# Fitting a minibinder to the ATP synthase gamma chain

The target is the ATP synthase gamma chain from Cardinium, or possibly one domain of it: MAHLKEVVDRIHLIAFTQQITKAMKMVSASKLHKIQQVLLPLKAYTSHHNTLLHAALQNRDETHPLHPLTQKKIGKGLLLVVVASNRGLCGAFNKNVLKAAYAHITKCQQESSIPVAVLPIGKKAHQFFKKSNLPIIEDYVDLLAKPNDQASGELTAYCIEAFSQNSYSEVVLVYTAFKNSGKQEVTVLPFLPFLPDIEATHKEPVLEPRQYIYEPSQALFIAQLIPELLKHKIMHMLIESSASEHAARMVTMSQATDNADDLLKALRISYNRTRQALITNALAEITSGAEALREA

The starting design is an 81-residue minibinder: SSLSDEELERRARRLMERQAELFLRISESDDDPDEDEELQRELTELAAEYRELAREARRSGNFPLAREARLGAAEVAPFAD

In silico complex, binder last:
Amino acid sequence: MAHLKEVVDRIHLIAFTQQITKAMKMVSASKLHKIQQVLLPLKAYTSHHNTLLHAALQNRDETHPLHPLTQKKIGKGLLLVVVASNRGLCGAFNKNVLKAAYAHITKCQQESSIPVAVLPIGKKAHQFFKKSNLPIIEDYVDLLAKPNDQASGELTAYCIEAFSQNSYSEVVLVYTAFKNSGKQEVTVLPFLPFLPDIEATHKEPVLEPRQYIYEPSQALFIAQLIPELLKHKIMHMLIESSASEHAARMVTMSQATDNADDLLKALRISYNRTRQALITNALAEITSGAEALREA
Amino acid sequence: SSLSDEELERRARRLMERQAELFLRISESDDDPDEDEELQRELTELAAEYRELAREARRSGNFPLAREARLGAAEVAPFAD
């Protein structure tokens, strides 16, 4: 009957879709691997510069402000930098980060009633916040296409200028931090004002105190170091978000592939049942025909 | 076999053909946000159509097809959102 061909056709269609999801999983895994190669050196570079900043701070006159970017400001507004993806098909990746960003905005509006503006990075973040009544800075939506040193610098310069010109009293980053291929965590990270973590420095031993030479002065060295640290925080955020996106997409493709395996098993059972039923029906028809001939 | 069973089986084939077409489009996509949004909408619709087929097959007593349709919905669901 036609049922056997129908089951075979369905098996071929599902097997085809499974080949696609396997290939897409491999592409996402390859992209994740390349991004992980960049994350380790970036963390080491950032850690080194934090160590230099800590050493410079130990000998500072604490009666003066460290840097204008470290000074708290009176409630001019919150700039929320939100990183999602350009492309979907990455499970709950976008939903989780956007939900966390919206929850943070709601909390800030309830607690302080300060204005909030959003700087979406990625088309999915832009589409989500475009439907809101919040002011949106749209200049960096496509930044994920080429998250290089120049792009990170331009975003950092925008944030620094907006903070310095008192357009915002606070800048906060919302992105998905990459822990490993199976674990990504949405992170809400204060970015400006820049607040060095003095307590964290007590947990990392300084093996060679006062070995650093500050040229031309300690204050000028710190003034040059802080913008570089901020730039690397932005770059780290973008690279971690990209790693998290590809890890989430890899899991999504794996789930679809596994679900296709279950469907293929069910279809193969259907194939065997249909084949057996066709044999049984053919035998019954032969038997009935033979009996009709004998009775004549 | 009833005429209803044959209609349900043809619908299952059409949904699987549409799934294969959508998955091919996904694999060939070049990060176009408009195409990505349309694909997301079509995958959501496909998942819903698989669920409707599962309900119709169950009402008809075609339990193997109902299971296949539920598994089809599960295969598409990770892409829908």

The site includes helical stretches near both ends of the target chain, a loop carrying R87, G88 and L89, and a positively charged patch at K123 and K124. Three binder helices meet this surface. Each variant is compared with the template, the best design up to that point. All structures and changes in binding described here are computed predictions, not measurements.

## Around the target's L89 loop and T17

What happens with F to H at position 79, in the binder's third helix? The variant comes out far behind in the prediction. In the template, F79 rests against the target's T21, L89, M253 and A256, whereas the histidine variant cannot be placed on the target reliably. A more polar ring probably suits this largely nonpolar pocket poorly.

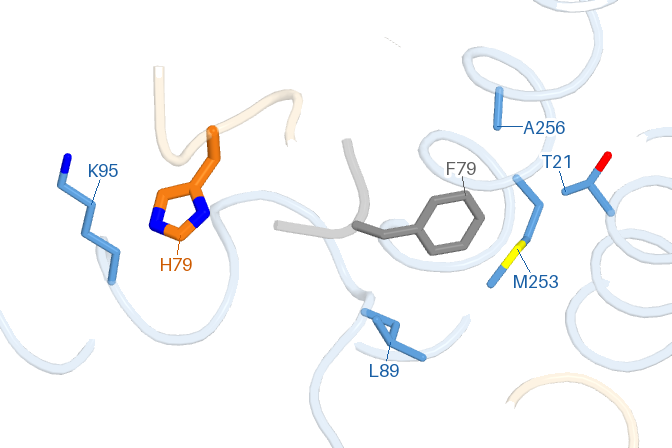
F to H at position 79, overlaid on the template's pose, with the old side chain gray, the new one orange and target residues T21, L89, K95, M253 and A256 blue. These views use one predicted model apiece and draw its polar contacts as dashes; the discussion ignores those that don't recur across predictions.

How does Q to H at position 19, in the first helix, fare? It comes out about level, so the template stays. Histidine lies against the target's T17 as glutamine does, and apparently either polar side chain can provide this contact.

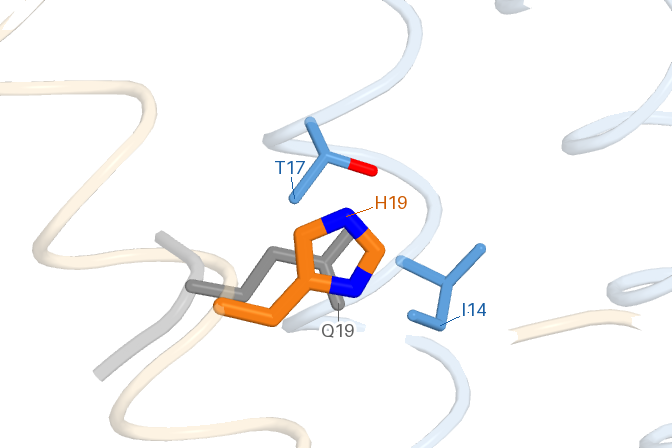
Q to H at position 19, beside the target's I14 and T17.

What about D to I at position 36, in the second helix? The prediction puts it far behind. Binder D36 leans on the target's R87, hydrogen-bonds to the backbone of G88 and forms a salt bridge with K124. Isoleucine can supply neither polar interaction, which may be why no dependable arrangement of the complex emerges.

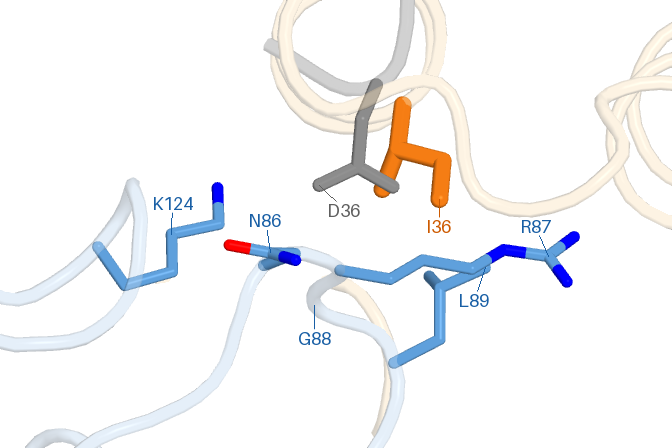
D to I at position 36, overlaid on the template's pose, with the target's N86, R87, G88, L89 and K124.

Does Q to T at position 19 make a difference? It comes out far behind in the prediction. Threonine only grazes the target's T17, and binder A20 loses contact with target F16, although binder L24 gains target I20. Since histidine is tolerated here, the likely trouble is threonine's short reach, or its branching next to the backbone, which helices tend to disfavor.

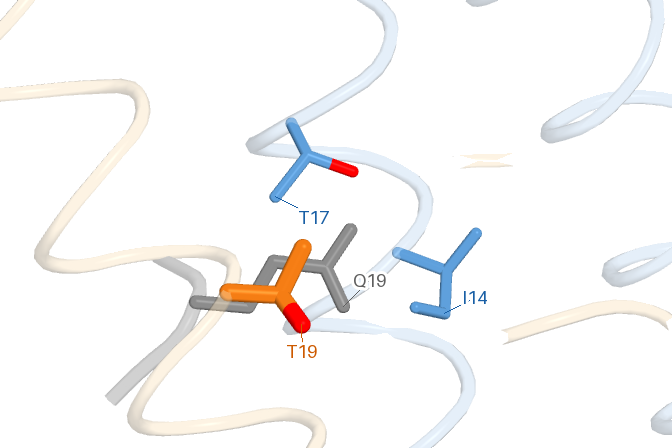
Q to T at position 19, with the target's I14 and T17.

## The binder's first helix and the loop beyond it

What follows from D to E at position 30, in the loop after the first helix? This variant comes out ahead in the prediction and becomes the template. Neither side chain keeps a steady hold on the target. Binder P78 newly meets target A256, but that is elsewhere in the interface, and the contacts offer no clear explanation for the gain.

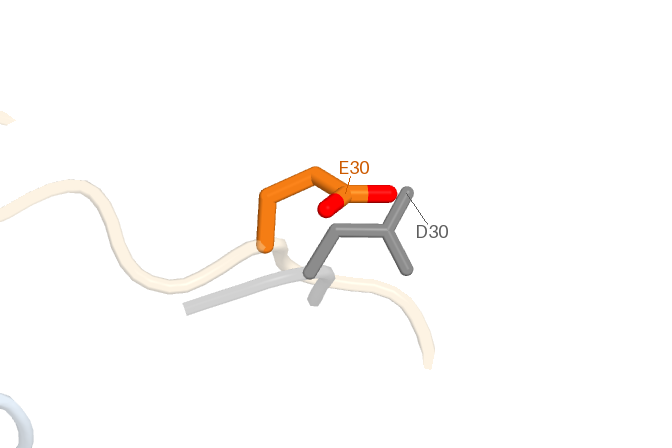
D to E at position 30, with no target residue near enough to be drawn.

How do F to I at position 23, in the first helix, and A to V at position 74, in the third, do together? They come out far behind. Binder I23 keeps phenylalanine's contacts with target T17 and I20 but misses T21, while V74 touches target N259 and retains alanine's backbone hydrogen bond to it. Binder Q19 and I26 also lose packing against target T17 and M24, respectively, and binder S29 loses its hydrogen bond to target R87. Removing the broad ring is a plausible cause, but neither substitution is tested alone.

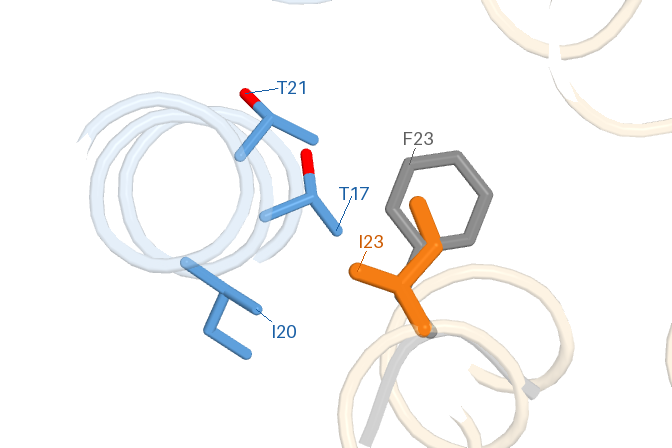
F to I at position 23, facing the target's T17, I20 and T21.

What does a charge reversal, E to R at position 9 in the first helix, bring? The variant lands far behind in the prediction. The template's E9 hydrogen-bonds to target H3, while arginine instead lies against target E6 and forms a salt bridge with it. The lost hydrogen bond, or added positive charge near target R10, may outweigh that new pairing.

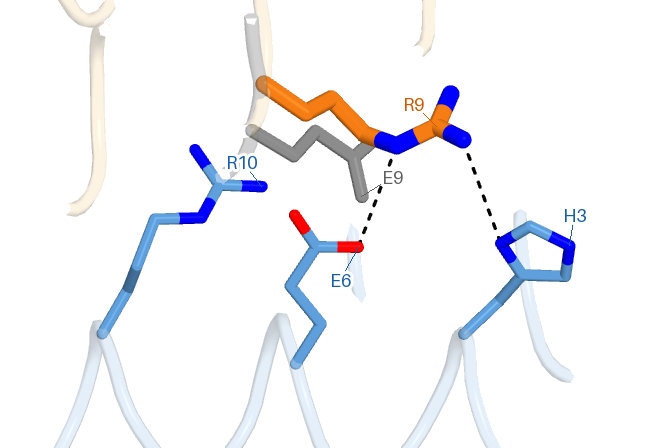
E to R at position 9, near the target's H3, E6 and R10.

And E to Q at position 17, further along the same helix? The prediction is essentially unchanged, and E17 stays. Both side chains rest on target L13, suggesting that this contact depends on their similar shape more than on charge.

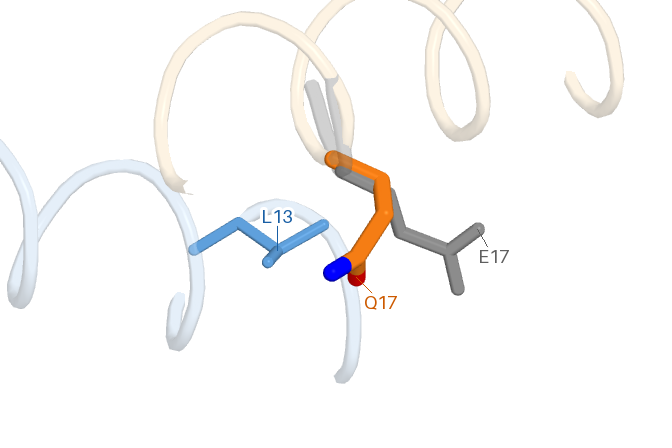
E to Q at position 17, next to the target's L13.

Where does S to F at position 27, in the first helix, lead when paired with P to T at position 64, in the third? The pair comes out behind. Serine only skims target I20 and M24, whereas phenylalanine settles against both and A23. Position 64 stays at the fringe of target S270 and R273. Binder L24 gains target I20, but binder M16 leaves target L263, and the hydrogen bonds from binder I26 and S29 to target R87 disappear. The extra packing may come at the expense of these contacts, though the two substitutions' effects cannot be separated.

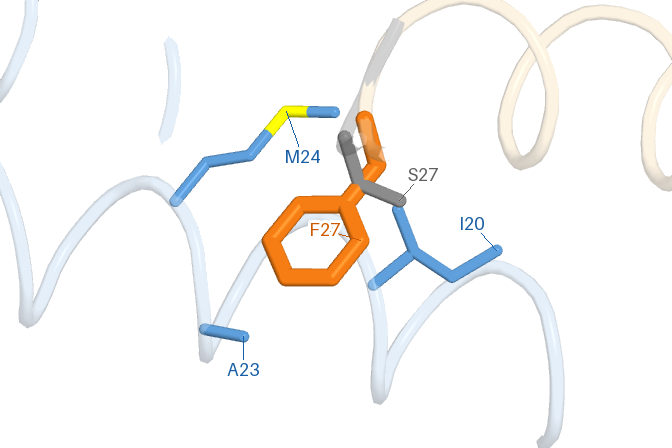
S to F at position 27, against the target's I20, A23 and M24.

## The target's lysine patch and the face under the third helix

What comes of E to D at position 37, in the second helix, together with F to L at position 79? The variant comes out ahead in the prediction, and both substitutions enter the template alongside E30. Where E37 hardly reaches target Q127, the shorter D37 hydrogen-bonds to it and forms a salt bridge with target K124. Leucine gives up target T21 but keeps L89, M253 and A256, and unlike histidine it is nonpolar. Binder M16 and P78 lose target L263 and A256, respectively. The new polar contacts may drive the gain, but neither substitution can claim it alone.

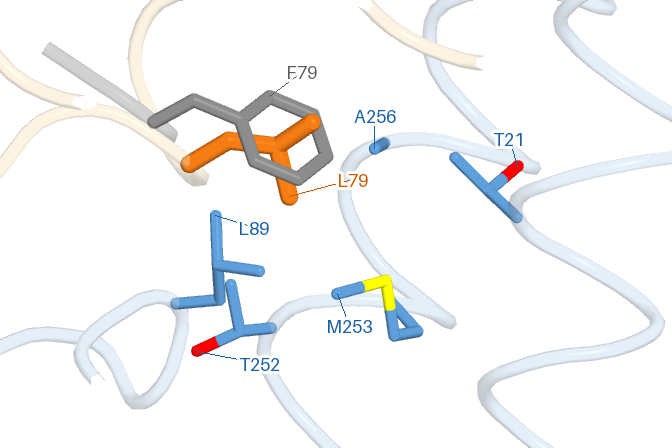
F to L at position 79, among the target's T21, L89, T252, M253 and A256.

Does P to A at position 33, in the second helix, shift the balance? It comes out roughly even and is not kept. Alanine loses most of proline's contact with target K123. Elsewhere, binder D81 gains a hydrogen bond to the backbone of target L89, while binder E9 loses its bond to target H3. Proline's packing appears dispensable.

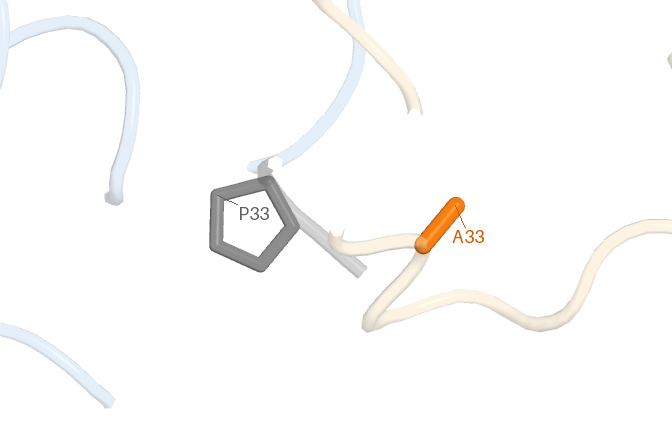
P to A at position 33, with the old binder overlaid on the new pose and no target residue close enough to be drawn.

What about S to Q at position 27 with E to Y at position 68, in the third helix? This pair falls far behind in the prediction. Glutamine gains a firmer contact with target I20. Tyrosine lies against target R10, L263 and L267, but forfeits glutamate's salt bridge to R10 and hydrogen bond to S270. The first helix's contacts shift too: E9 leaves target H3 and nears the like-charged E6, M16 trades target I14 for D9, and E17 loses target L13. Binder D34 does gain a hydrogen bond to target Q127. Losing E68's polar contacts is a reasonable explanation, though Q27 may share the blame.

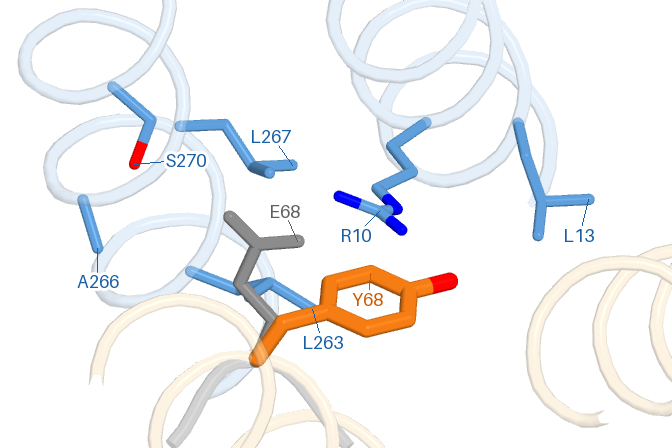
E to Y at position 68, with the target's R10, L13, L263, A266, L267 and S270.

How does the design respond to L to I at position 24, in the first helix, plus D to Q at position 81, at the chain's end? It comes out about level, and neither is retained. Isoleucine meets target F16 as leucine does. While D81 only brushes target G88 and L89, glutamine rests on G91 and hydrogen-bonds to the backbone of A92, so added contacts need not improve predicted binding.

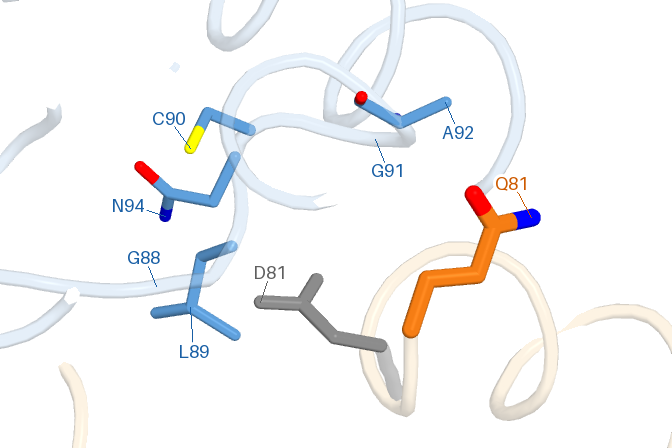
D to Q at position 81, near the target's G88, L89, G91 and A92.

What does E to D at position 56, in the second helix, do? The prediction hardly moves, and the template stands. Neither residue has a lasting contact with the target, and the charge is conserved, which fits the result.

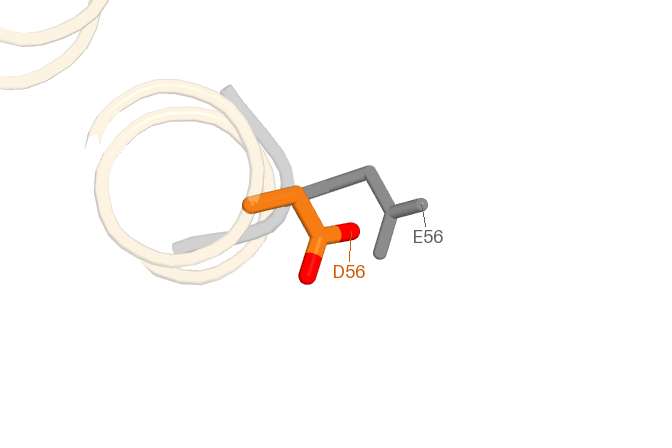
E to D at position 56, with no target residue within drawing range.

What if P to A at position 33 is combined with E to L at position 75, in the third helix? The variant comes out about even and is not carried forward. This time alanine keeps the contact with target K123. Leucine gives up glutamate's hydrogen bond to target T17 and extends its packing from A260 to A256 and N259. Binder Q19 now hydrogen-bonds to T17, and binder E6 touches target H3. Against that, binder D37 loses its salt bridge to target K124, and binder A74 and P78 lose packing on target N259 and Q255. Gains and losses may simply cancel.

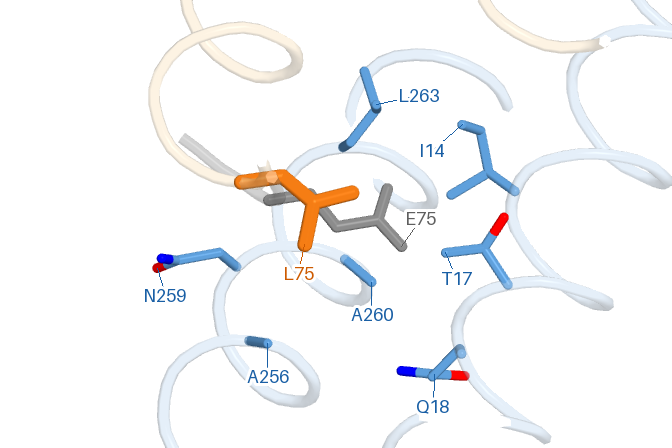
E to L at position 75, with target residues including T17, A256, N259 and A260.

## Around the target's R87 and F16

How does D to W at position 36 turn out? It comes out about level in the prediction, so D36 remains. Tryptophan replaces aspartate's polar bonds with broad packing across target M24, R87, G88, L89 and R249. Target R87 loses hydrogen bonds from binder I26 and S29, but gains one from E30's backbone and a contact with P33. Binder M16 regains target L263, while binder D37 loses its bond to target Q127. A large ring can perhaps compensate where isoleucine cannot, although the two are tried on different templates.

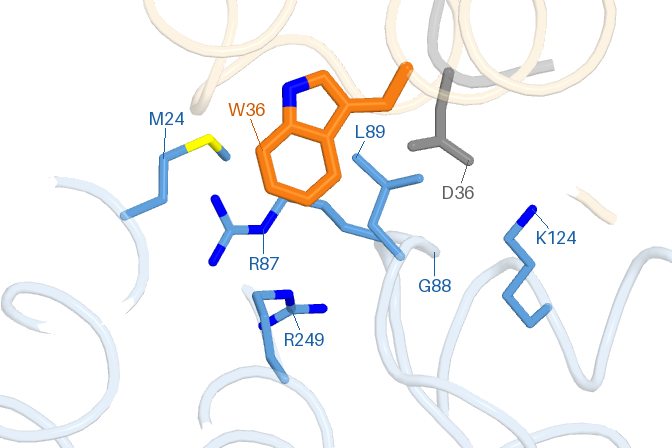
D to W at position 36, among the target's M24, R87, G88, L89, K124 and R249.

What results from A to I at position 20, in the first helix, with D to E at position 37? The variant comes out far behind. Isoleucine adds target L13 to alanine's contact with F16, and binder L24 gains target I20. Glutamate, however, loses the salt bridge to target K124 and the hydrogen bond to Q127. Those losses, crowding at position 20, or both could be responsible.

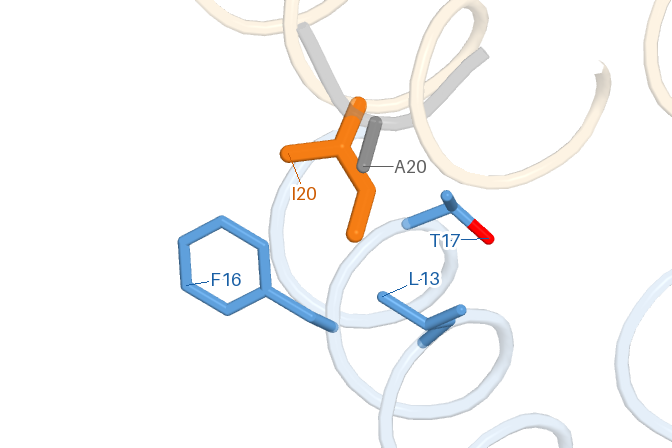
A to I at position 20, beside the target's L13, F16 and T17.

## The whole interface

The best design carries D to E at position 30, E to D at position 37 and F to L at position 79. It comes out far ahead of the start in the prediction, with a confidently modelled interface.

Its sequence is: SSLSDEELERRARRLMERQAELFLRISESEDDPDEDDELQRELTELAAEYRELAREARRSGNFPLAREARLGAAEVAPLAD

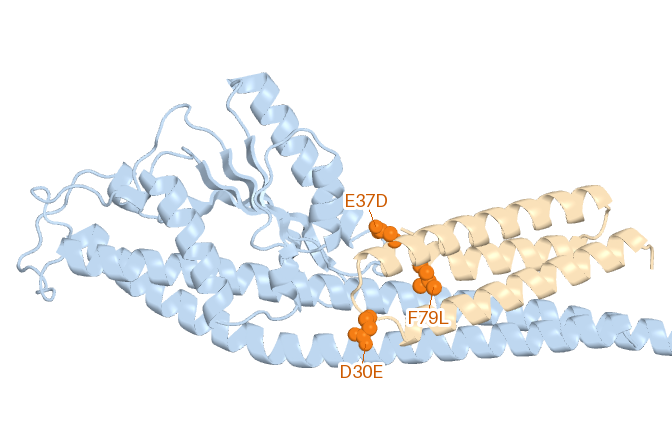
The final complex, with the target pale blue, the binder pale orange and side chains that differ from the start as orange spheres.

The predictions favor a nonpolar center, with binder M16, A20, F23, L24 and I26 along the target's helix from L13 to M24, and L71 against target L263. Position 79 suits a nonpolar side chain, such as leucine or phenylalanine, against target L89, M253 and A256. Position 19 accepts glutamine or histidine, both of which reach target T17.

Around that center, the favored design places acidic residues by polar and basic partners: binder E9 by target H3, D36 and D37 by target K124, and E68 by target R10 and S270. Tryptophan is a tolerated alternative at position 36, and glutamate is preferred to aspartate at position 30 for no evident reason. Positions 17, 24, 33, 56, 75 and 81 tolerate the substitutions tried.

The predictions argue against histidine at 79, isoleucine at 36, threonine at 19 and arginine at 9. With less certainty, because the evidence comes from paired substitutions, they also discourage shrinking F23, enlarging A20 or S27, and giving up the polar contacts of D37 or E68.